# Design review: an antibody Fv against a gene transfer agent family protein

## The target surface and the starting Fv

The site poses a problem of mixed chemistry. Its helices place leucine, valine and methionine side chains among arginines and glutamines, while an adjoining loop offers an aspartate and exposed backbone. A binder has to cover the nonpolar patches without stranding the polar groups beside them.

The target is a gene transfer agent family protein from Hyphomicrobiales, possibly a single domain of it. Every structure and binding verdict here comes from computation, not from experiment.

Target sequence: MANRYRGEASLETPDGALTLRLSLDALARLETAFNVETLGALTETLVGGDLTAHQLQTVLLEALVAGGDVDRPKAEARLRQIGTPLTLRQAYVDLMRATFAP

Starting Fv: VH: QVQLLQGGAGLLKPSETLSLTCAVYGGSFGIKVLSWIRQPPGKGLEWIGEILDYMSSAYNPSLESRISISVDTSKNQVFLRVRFVTAADTAVYFCSGSTDYKGDAYYFDIWGQGTMVTVSS VL: DIVMTQSPLSLPVTPGEPASISCRSSQSLLLSNGNSNLVWYLQKPGQAPHLLIYLASNRFSGVPGRFSGSGSGTDFTLKISRVEVEDVGVYYCMQAFDWTLTFGQGTKLEIK

Backbone model:
Amino acid sequence: MANRYRGEASLETPDGALTLRLSLDALARLETAFNVETLGALTETLVGGDLTAHQLQTVLLEALVAGGDVDRPKAEARLRQIGTPLTLRQAYVDLMRATFAP
Amino acid sequence: QVQLLQGGAGLLKPSETLSLTCAVYGGSFGIKVLSWIRQPPGKGLEWIGEILDYMSSAYNPSLESRISISVDTSKNQVFLRVRFVTAADTAVYFCSGSTDYKGDAYYFDIWGQGTMVTVSS
Amino acid sequence: DIVMTQSPLSLPVTPGEPASISCRSSQSLLLSNGNSNLVWYLQKPGQAPHLLIYLASNRFSGVPGRFSGSGSGTDFTLKISRVEVEDVGVYYCMQAFDWTLTFGQGTKLEIK
């Protein structure tokens, strides 16, 4: 169950919604994946809006695992199974709005 | 009804920056994705890139080092910039979008009129 | 990138006769729900393209019933049951499965 006050977003699927969240652990893993050393540098990368398809999918994977509905091995398969480019981009935009709301 | 009206430069010299605009007009609208697609004279269509919800850009990898898509939300305008143009960038440039997004379907149901861009030798 | 290959590239047709255009993708476009993310457009002379078919077989609103799409996975067909003079133009298939969208080379339909 997504909670916008906790910086959560949803990934819509035919079977229901999955929770996305950028926990501190997810952010730490993204710092490593994007080869950046600070949260500030990571934040600039994430909100700049110019991620590659691979980078965007990496963010969604970490957020899905942190959301708690699916463990990591299943999260990768879930994204491949149900994620279309447009659906995944929409989930990314929703996650950014929930995490970094203006 | 939503309309896409295009503007920008038509004739460029090599190494200049191509700048094109796509203005969104009409009543209530829900353009989810606004894309740029080009067509060299007598040839087929090539997707250049797009912007989702005026926020998230994605680019064709073959062009991404030279292109950017940006937005002026106060004017409902989207911009395409292509740096360091050559004769290979000569084409009609279209902006396009979707006003009727449904689930996993992804298509362009609204198109601008096209802007012819010529890069001289 | 997914390569989209159309055939024929040129299609002369007599008005009233059927027409068939093939599109083949280098990779499957099949989604987990059984749909294939394949789109057809028509570009009439001097115009921007306009949408005919989405998800391989769904006619877009306002598209005449003589147009139909079929196929799944890698092989797709657009059919016109009876060609009319206003159907002249270049037909493009597009895949919307991948993060980079790609088009077929186009099929020019013309009246002979």

Residues are numbered sequentially along each chain, not by an antibody scheme.

In the starting model, heavy-chain E50 and D53 form salt bridges with target R89 and R97, respectively. Heavy-chain L52 and M55 lie against the helix carrying those arginines, and heavy-chain S57 and Y59 hydrogen-bond to the target loop at G49 and D50. Heavy-chain Y101 and Y106 meet target L86, while light-chain W99 covers a neighbouring patch. Each variant is built on and compared with the template, meaning the best design so far.

## CDR-H2 and the CDR-L3 tryptophan

The heavy-chain D53T variant is predicted to lose much of its affinity for the target. Aspartate here pairs with target R97, whereas threonine is neutral and branches close to the backbone. The variant cannot be placed reliably on the target, so the contacts do not reveal whether charge, shape or loop conformation is responsible.

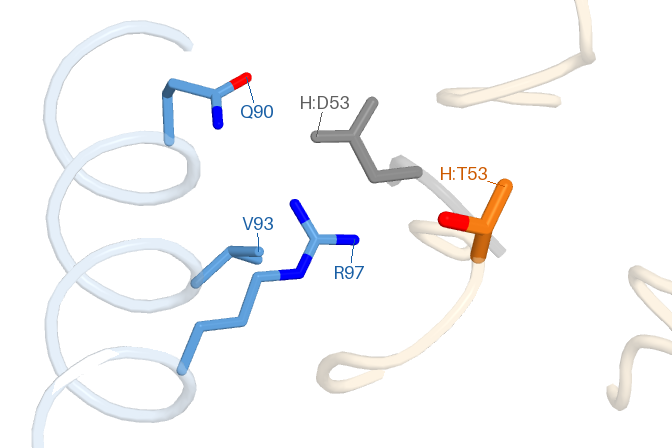
Heavy-chain D53T is laid onto the template's pose near target Q90, V93 and R97, with the old side chain gray, the new one orange and target residues blue. These views use one predicted model apiece and draw its polar contacts as dashes; some don't hold up in repeat predictions, and the text doesn't count them.

The binder is altered by heavy-chain Y101F and light-chain W99D. Its predicted grip is thereby greatly loosened, and no dependable pose emerges. The first mutation removes only a hydroxyl from a ring resting on target L86. The second puts a small, charged group in place of an indole that spans target A53, L56, Q57, P85, L88 and R89. Uncovering that largely nonpolar patch is the likelier cost, although the mutations are not tested apart.

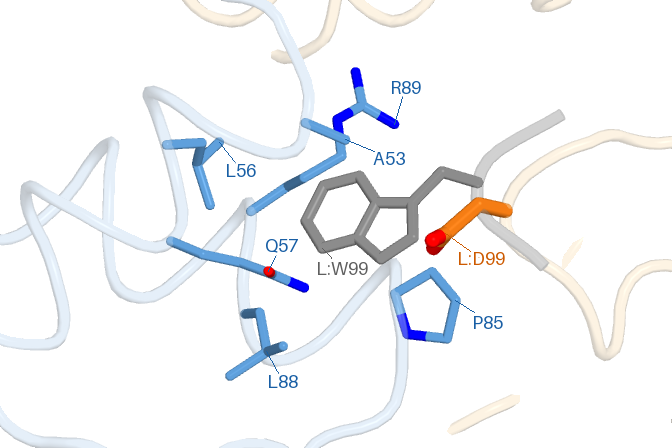
Light-chain W99D is shown with target A53, L56, Q57, P85, L88 and R89.

What heavy-chain S57Y produces is essentially unaltered predicted binding. The serine's hydrogen bond to target G49 runs from backbone to backbone, and tyrosine preserves it while adding contact with the same glycine. The position apparently has room for a ring but gains little from one, and the template stays.

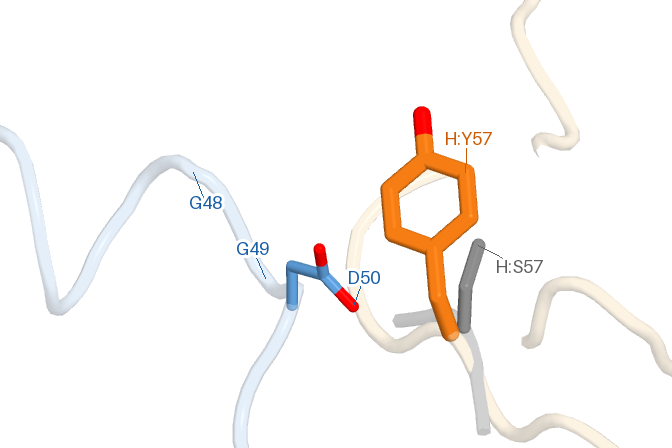
Heavy-chain S57Y is shown beside target G48, G49 and D50.

Heavy-chain D53Y is worth a look, because it sharply impairs predicted binding. Tyrosine gives up the salt bridge to target R97. An aromatic ring can in principle stack against arginine, but there is no trustworthy pose to suggest that this one does. Its bulk may be hard to accommodate here.

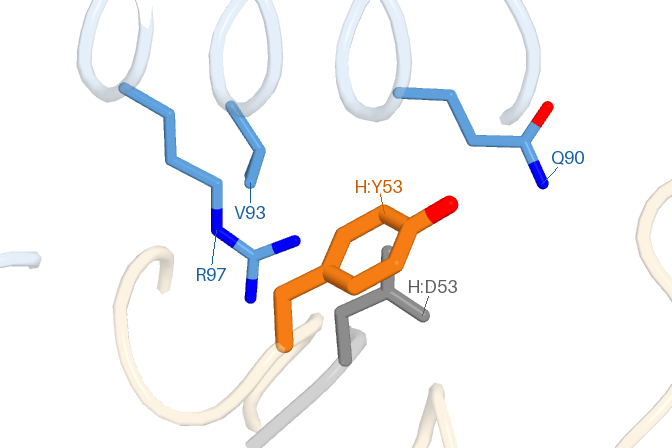
Heavy-chain D53Y is shown with target Q90, V93 and R97.

## Loops facing the L86–R97 helix

After heavy-chain V33L, D53G and A105S, the binder likely binds about as before. Glycine loses the salt bridge but hydrogen-bonds to target R97 through its backbone. Heavy-chain L33 grazes target R89 where valine grazed L86, and heavy-chain S105 stays at the fringe of target L86. Heavy-chain Y101 replaces K32 as the hydrogen-bond partner of target Q90, and heavy-chain Y59 settles against target D50. The template is unchanged, but the salt bridge appears dispensable, at least alongside these mutations.

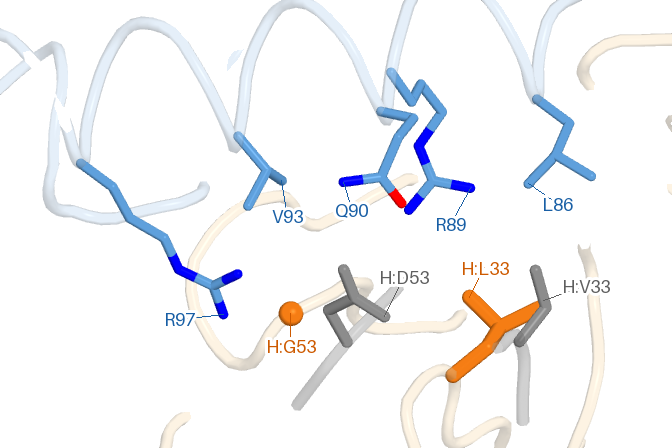
Heavy-chain D53G and V33L are shown with target L86, R89, Q90, V93 and R97.

The heavy-chain D53N, S57A and A58W variant is expected to lose affinity, and its placement is uncertain. Asparagine keeps the aspartate's shape without its charge toward target R97. Alanine could still make the backbone bond to target G49, while tryptophan adds considerable bulk where alanine only brushed target R89. The loss cannot be assigned to any one mutation.

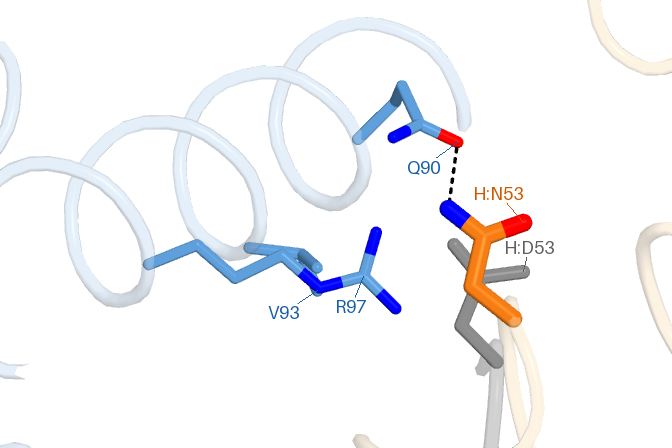
Heavy-chain D53N is shown near target Q90, V93 and R97.

Heavy-chain S56W and Y101S together leave the modelled grip far looser, with no credible pose. The serine at heavy-chain 56 sits lightly among target G49, L56, Y92 and V93, where an indole may not fit. Serine at heavy-chain 101 takes away the ring that rested on target L86. Crowding, lost nonpolar contact or both could account for the result.

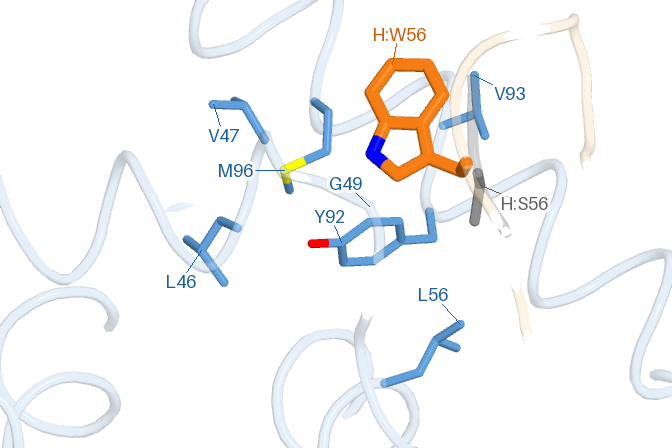
Heavy-chain S56W is shown among target L46, V47, G49, L56, Y92, V93 and M96.

Heavy-chain L52W produces much weaker predicted binding. Leucine fits against target R89 and V93, but the tryptophan variant finds no convincing position. Both side chains are hydrophobic, which suggests that the broad, rigid indole has the wrong size or shape for this stretch of helix.

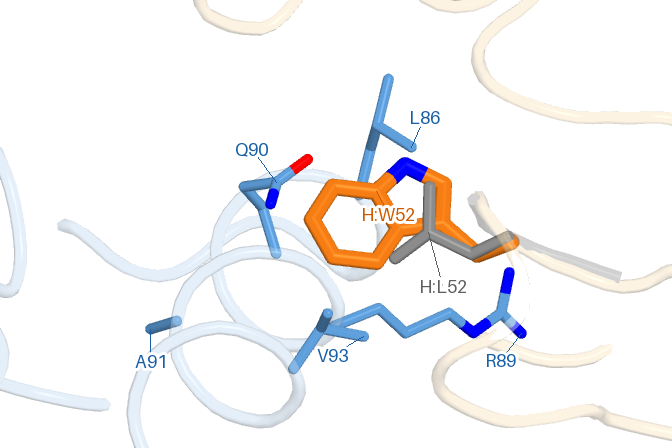
Heavy-chain L52W is laid onto the template's pose beside target L86, R89, Q90, A91 and V93.

The combination of heavy-chain K32Y and Y101S with light-chain S32R severely impairs predicted binding. It removes the lysine that hydrogen-bonds to target Q90 and the ring on target L86, and introduces a long cation where serine skimmed target Q81 and I82. Without a reliable pose, the effects cannot be separated. Y101S recurs in a large loss, though again with other mutations.

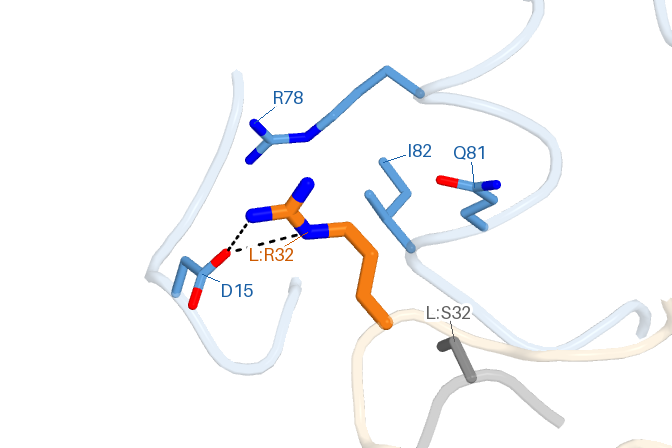
Light-chain S32R is shown near target D15, R78, Q81 and I82.

After heavy-chain D53P and light-chain F97P, the binder likely binds far more loosely, and its pose is unresolved. The aspartate's pairing with target R97 disappears, as does the phenylalanine that lightly met target P85. Proline restricts backbone angles and lacks an amide hydrogen, so either mutation could distort its loop.

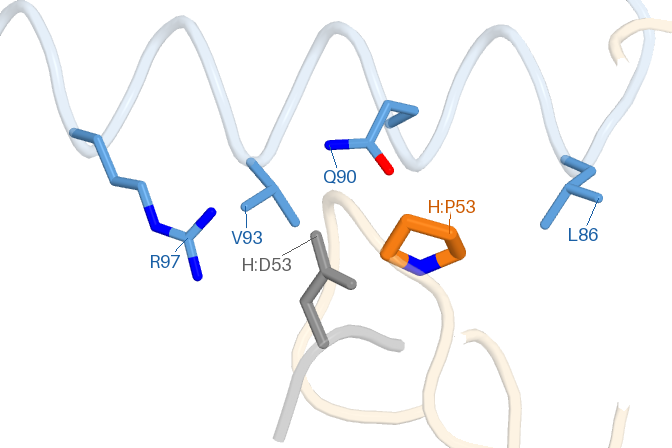
Heavy-chain D53P is laid onto the template's pose near target L86, Q90, V93 and R97.

## Around target G49, D50 and L86

The heavy-chain S57T and Y101F variant is predicted to gain affinity and becomes the template. Threonine keeps the backbone bond to target G49 and adds a hydrogen bond to target D50, perhaps because its methyl group helps orient the hydroxyl. Phenylalanine still covers target L86, so that contact does not need the tyrosine hydroxyl. The gain comes even though heavy-chain L52 loses contact with target V93 and heavy-chain D53 loses its salt bridge. Neither mutation can take sole credit, but tolerance of Y101F here strengthens the suspicion that light-chain W99D caused the earlier loss.

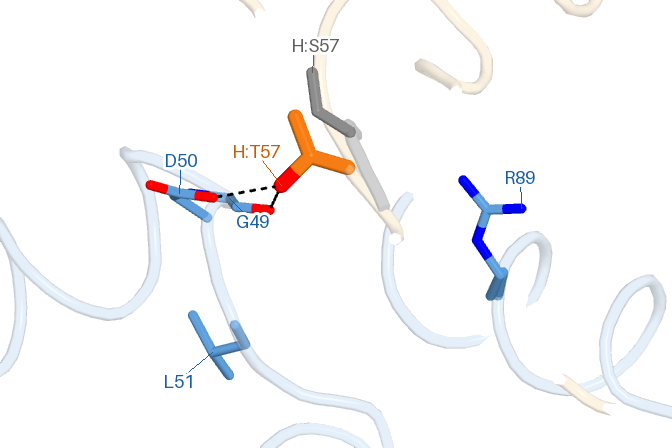
Heavy-chain S57T is shown with target G49, D50, L51 and R89.

The binder is next altered by heavy-chain I51W. Its computed grip is greatly loosened, and it no longer takes a dependable pose. Isoleucine makes only glancing contact with target R89, which does not explain so large a change. It may instead support CDR-H2 from within, a role that a much larger side chain could upset.

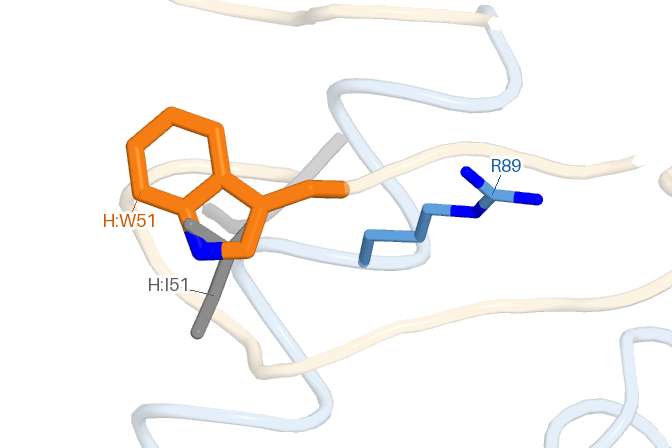
Heavy-chain I51W is shown beside target R89.

What heavy-chain Y106E produces is tighter predicted binding, and the mutation is carried forward. Tyrosine lay against target L86, which glutamate only skims. The gains appear elsewhere: heavy-chain E50 lies closer along target R89, and heavy-chain D53 rests against target R97 and recovers its salt bridge. Added negative charge may suit this arginine-bearing face, or removing the ring may let the Fv seat differently. The glutamate forms no salt bridge of its own with the target, so any benefit seems indirect.

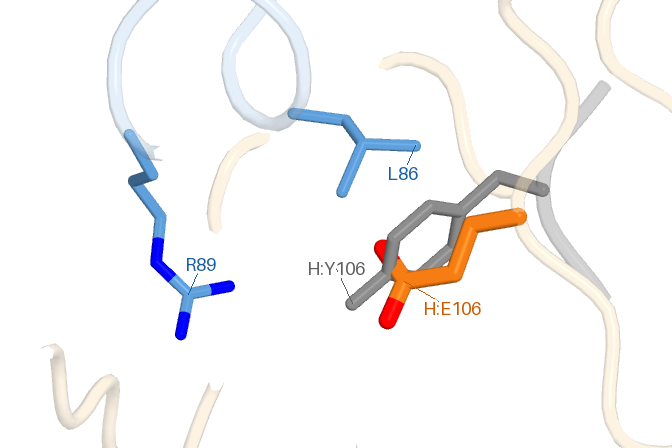
Heavy-chain Y106E is shown with target L86 and R89.

## The helix face around target V93

Heavy-chain M55I and A58N with light-chain L101I hardly move predicted binding. Methionine reached target V93 and M96, whereas the shorter isoleucine retains only V93. Asparagine makes fuller contact with target R89 than alanine did, and light-chain 101 has no steady target contact in either form. Heavy-chain D53 loses a backbone hydrogen bond to target R97. These small changes may offset one another, and none is kept.

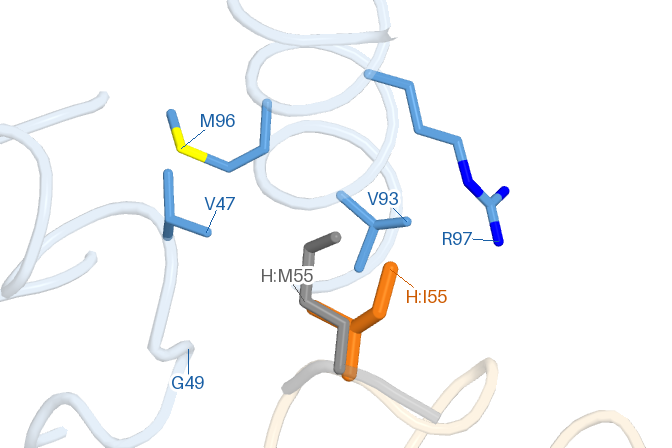
Heavy-chain M55I, from the combined variant, is shown with target V47, G49, V93, M96 and R97.

After heavy-chain M55I alone, the binder likely binds much as before. Isoleucine keeps target V93 and exchanges target M96 for R97, while the backbone bond from heavy-chain D53 to that arginine again disappears. Either hydrophobic side chain seems adequate here, so the template stands.

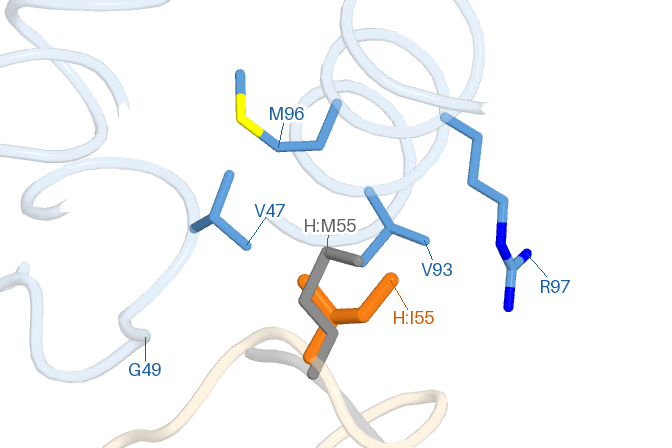
Heavy-chain M55I on its own is shown with target V47, G49, V93, M96 and R97.

The heavy-chain D53G, M55I and F101L variant is predicted to gain affinity and replaces the template. Glycine gives up the aspartate's salt bridge, its hydrogen bond to target Q90 and its side-chain contact with target V93 and R97, but keeps the backbone bond to R97. Isoleucine now lies against target Y92, V93 and M96, and heavy-chain L52 regains target V93. Leucine at heavy-chain 101 still covers target L86, while light-chain W99 loses contact with target Q57 and L88. Since M55I alone changes little, the gain seems to need at least one of its partners. Glycine may let CDR-H2 settle more snugly, but no variant isolates that effect.

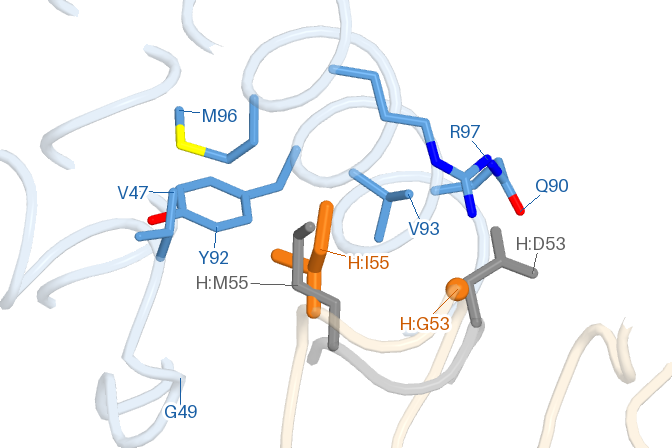
Heavy-chain M55I and D53G are shown with target V47, G49, Q90, Y92, V93, M96 and R97.

Heavy-chain L52W, introduced into this template, loosens the predicted grip. Leucine contacts target L86, R89, Q90 and V93, of which tryptophan retains only L86 and R89. Heavy-chain E50 loses its close fit along target R89, heavy-chain S56 loses a backbone hydrogen bond to that arginine, and heavy-chain T57 loses its backbone bond to target G49. Light-chain W99 regains target L88, evidently without compensating. The indole seems to displace CDR-H2, which would also fit its earlier result, and leucine is retained.

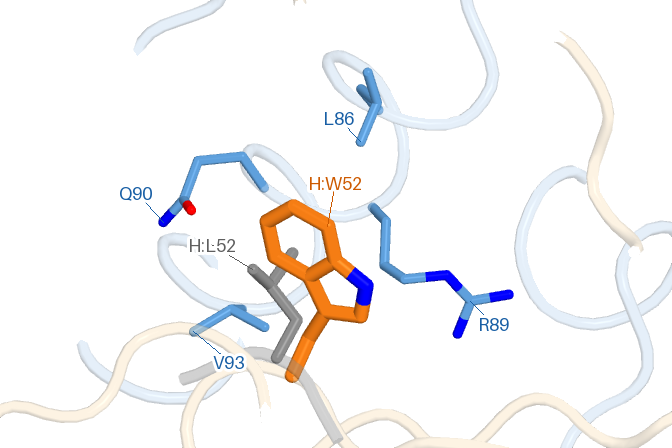
Heavy-chain L52W is shown with target L86, R89, Q90 and V93.

## The interface as a whole

The best design carries heavy-chain D53G, M55I, S57T, Y101L and Y106E, with the light chain unchanged. It is predicted to bind far better than the starting Fv, and its interface is modelled with confidence.

Best design: VH: QVQLLQGGAGLLKPSETLSLTCAVYGGSFGIKVLSWIRQPPGKGLEWIGEILGYISTAYNPSLESRISISVDTSKNQVFLRVRFVTAADTAVYFCSGSTDLKGDAEYFDIWGQGTMVTVSS VL: DIVMTQSPLSLPVTPGEPASISCRSSQSLLLSNGNSNLVWYLQKPGQAPHLLIYLASNRFSGVPGRFSGSGSGTDFTLKISRVEVEDVGVYYCMQAFDWTLTFGQGTKLEIK

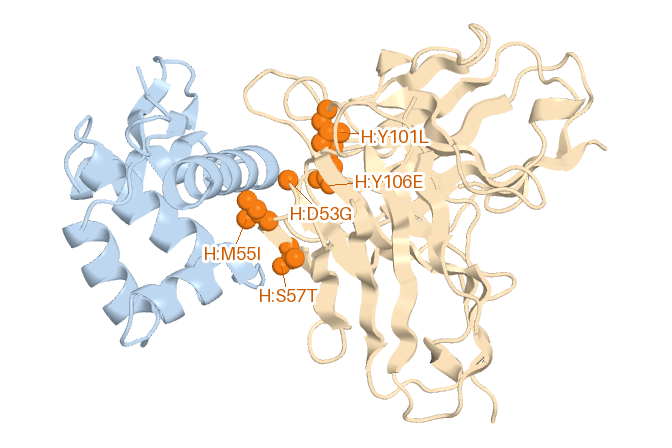
The whole complex is shown with the target pale blue, the binder pale orange and side chains that differ from the start as orange spheres.

The predictions favor an interface carried mainly by CDR-H2. Heavy-chain L52 and I55 provide aliphatic cover for the target helix around V93, while heavy-chain E50 and S56 supply a carboxylate and hydrogen bonds for target R89. These last two are never varied alone, so their support is mostly structural. Target R97 can be met by aspartate or by a glycine backbone at heavy-chain 53. At the target's G49–D50 loop, the favored arrangement is backbone pairing plus hydroxyl groups from heavy-chain T57 and Y59.

Target L86 appears to want a sizeable hydrophobic partner at heavy-chain 101, though not necessarily an aromatic one. Nearby, heavy-chain D104 hydrogen-bonds to target T87, and glutamate is preferred to tyrosine at heavy-chain 106. Light-chain W99 is worth keeping as cover for target A53, P85 and R89.

The predictions argue most directly against tryptophan at heavy-chain 51 or 52 and threonine or tyrosine at heavy-chain 53. Combined variants give weaker grounds to avoid tryptophan at heavy-chain 56 or 58, asparagine or proline at heavy-chain 53, serine at heavy-chain 101 and aspartate at light-chain 99. Overall, they favor closely fitted aliphatic side chains and well-placed hydrogen bonds over added bulk.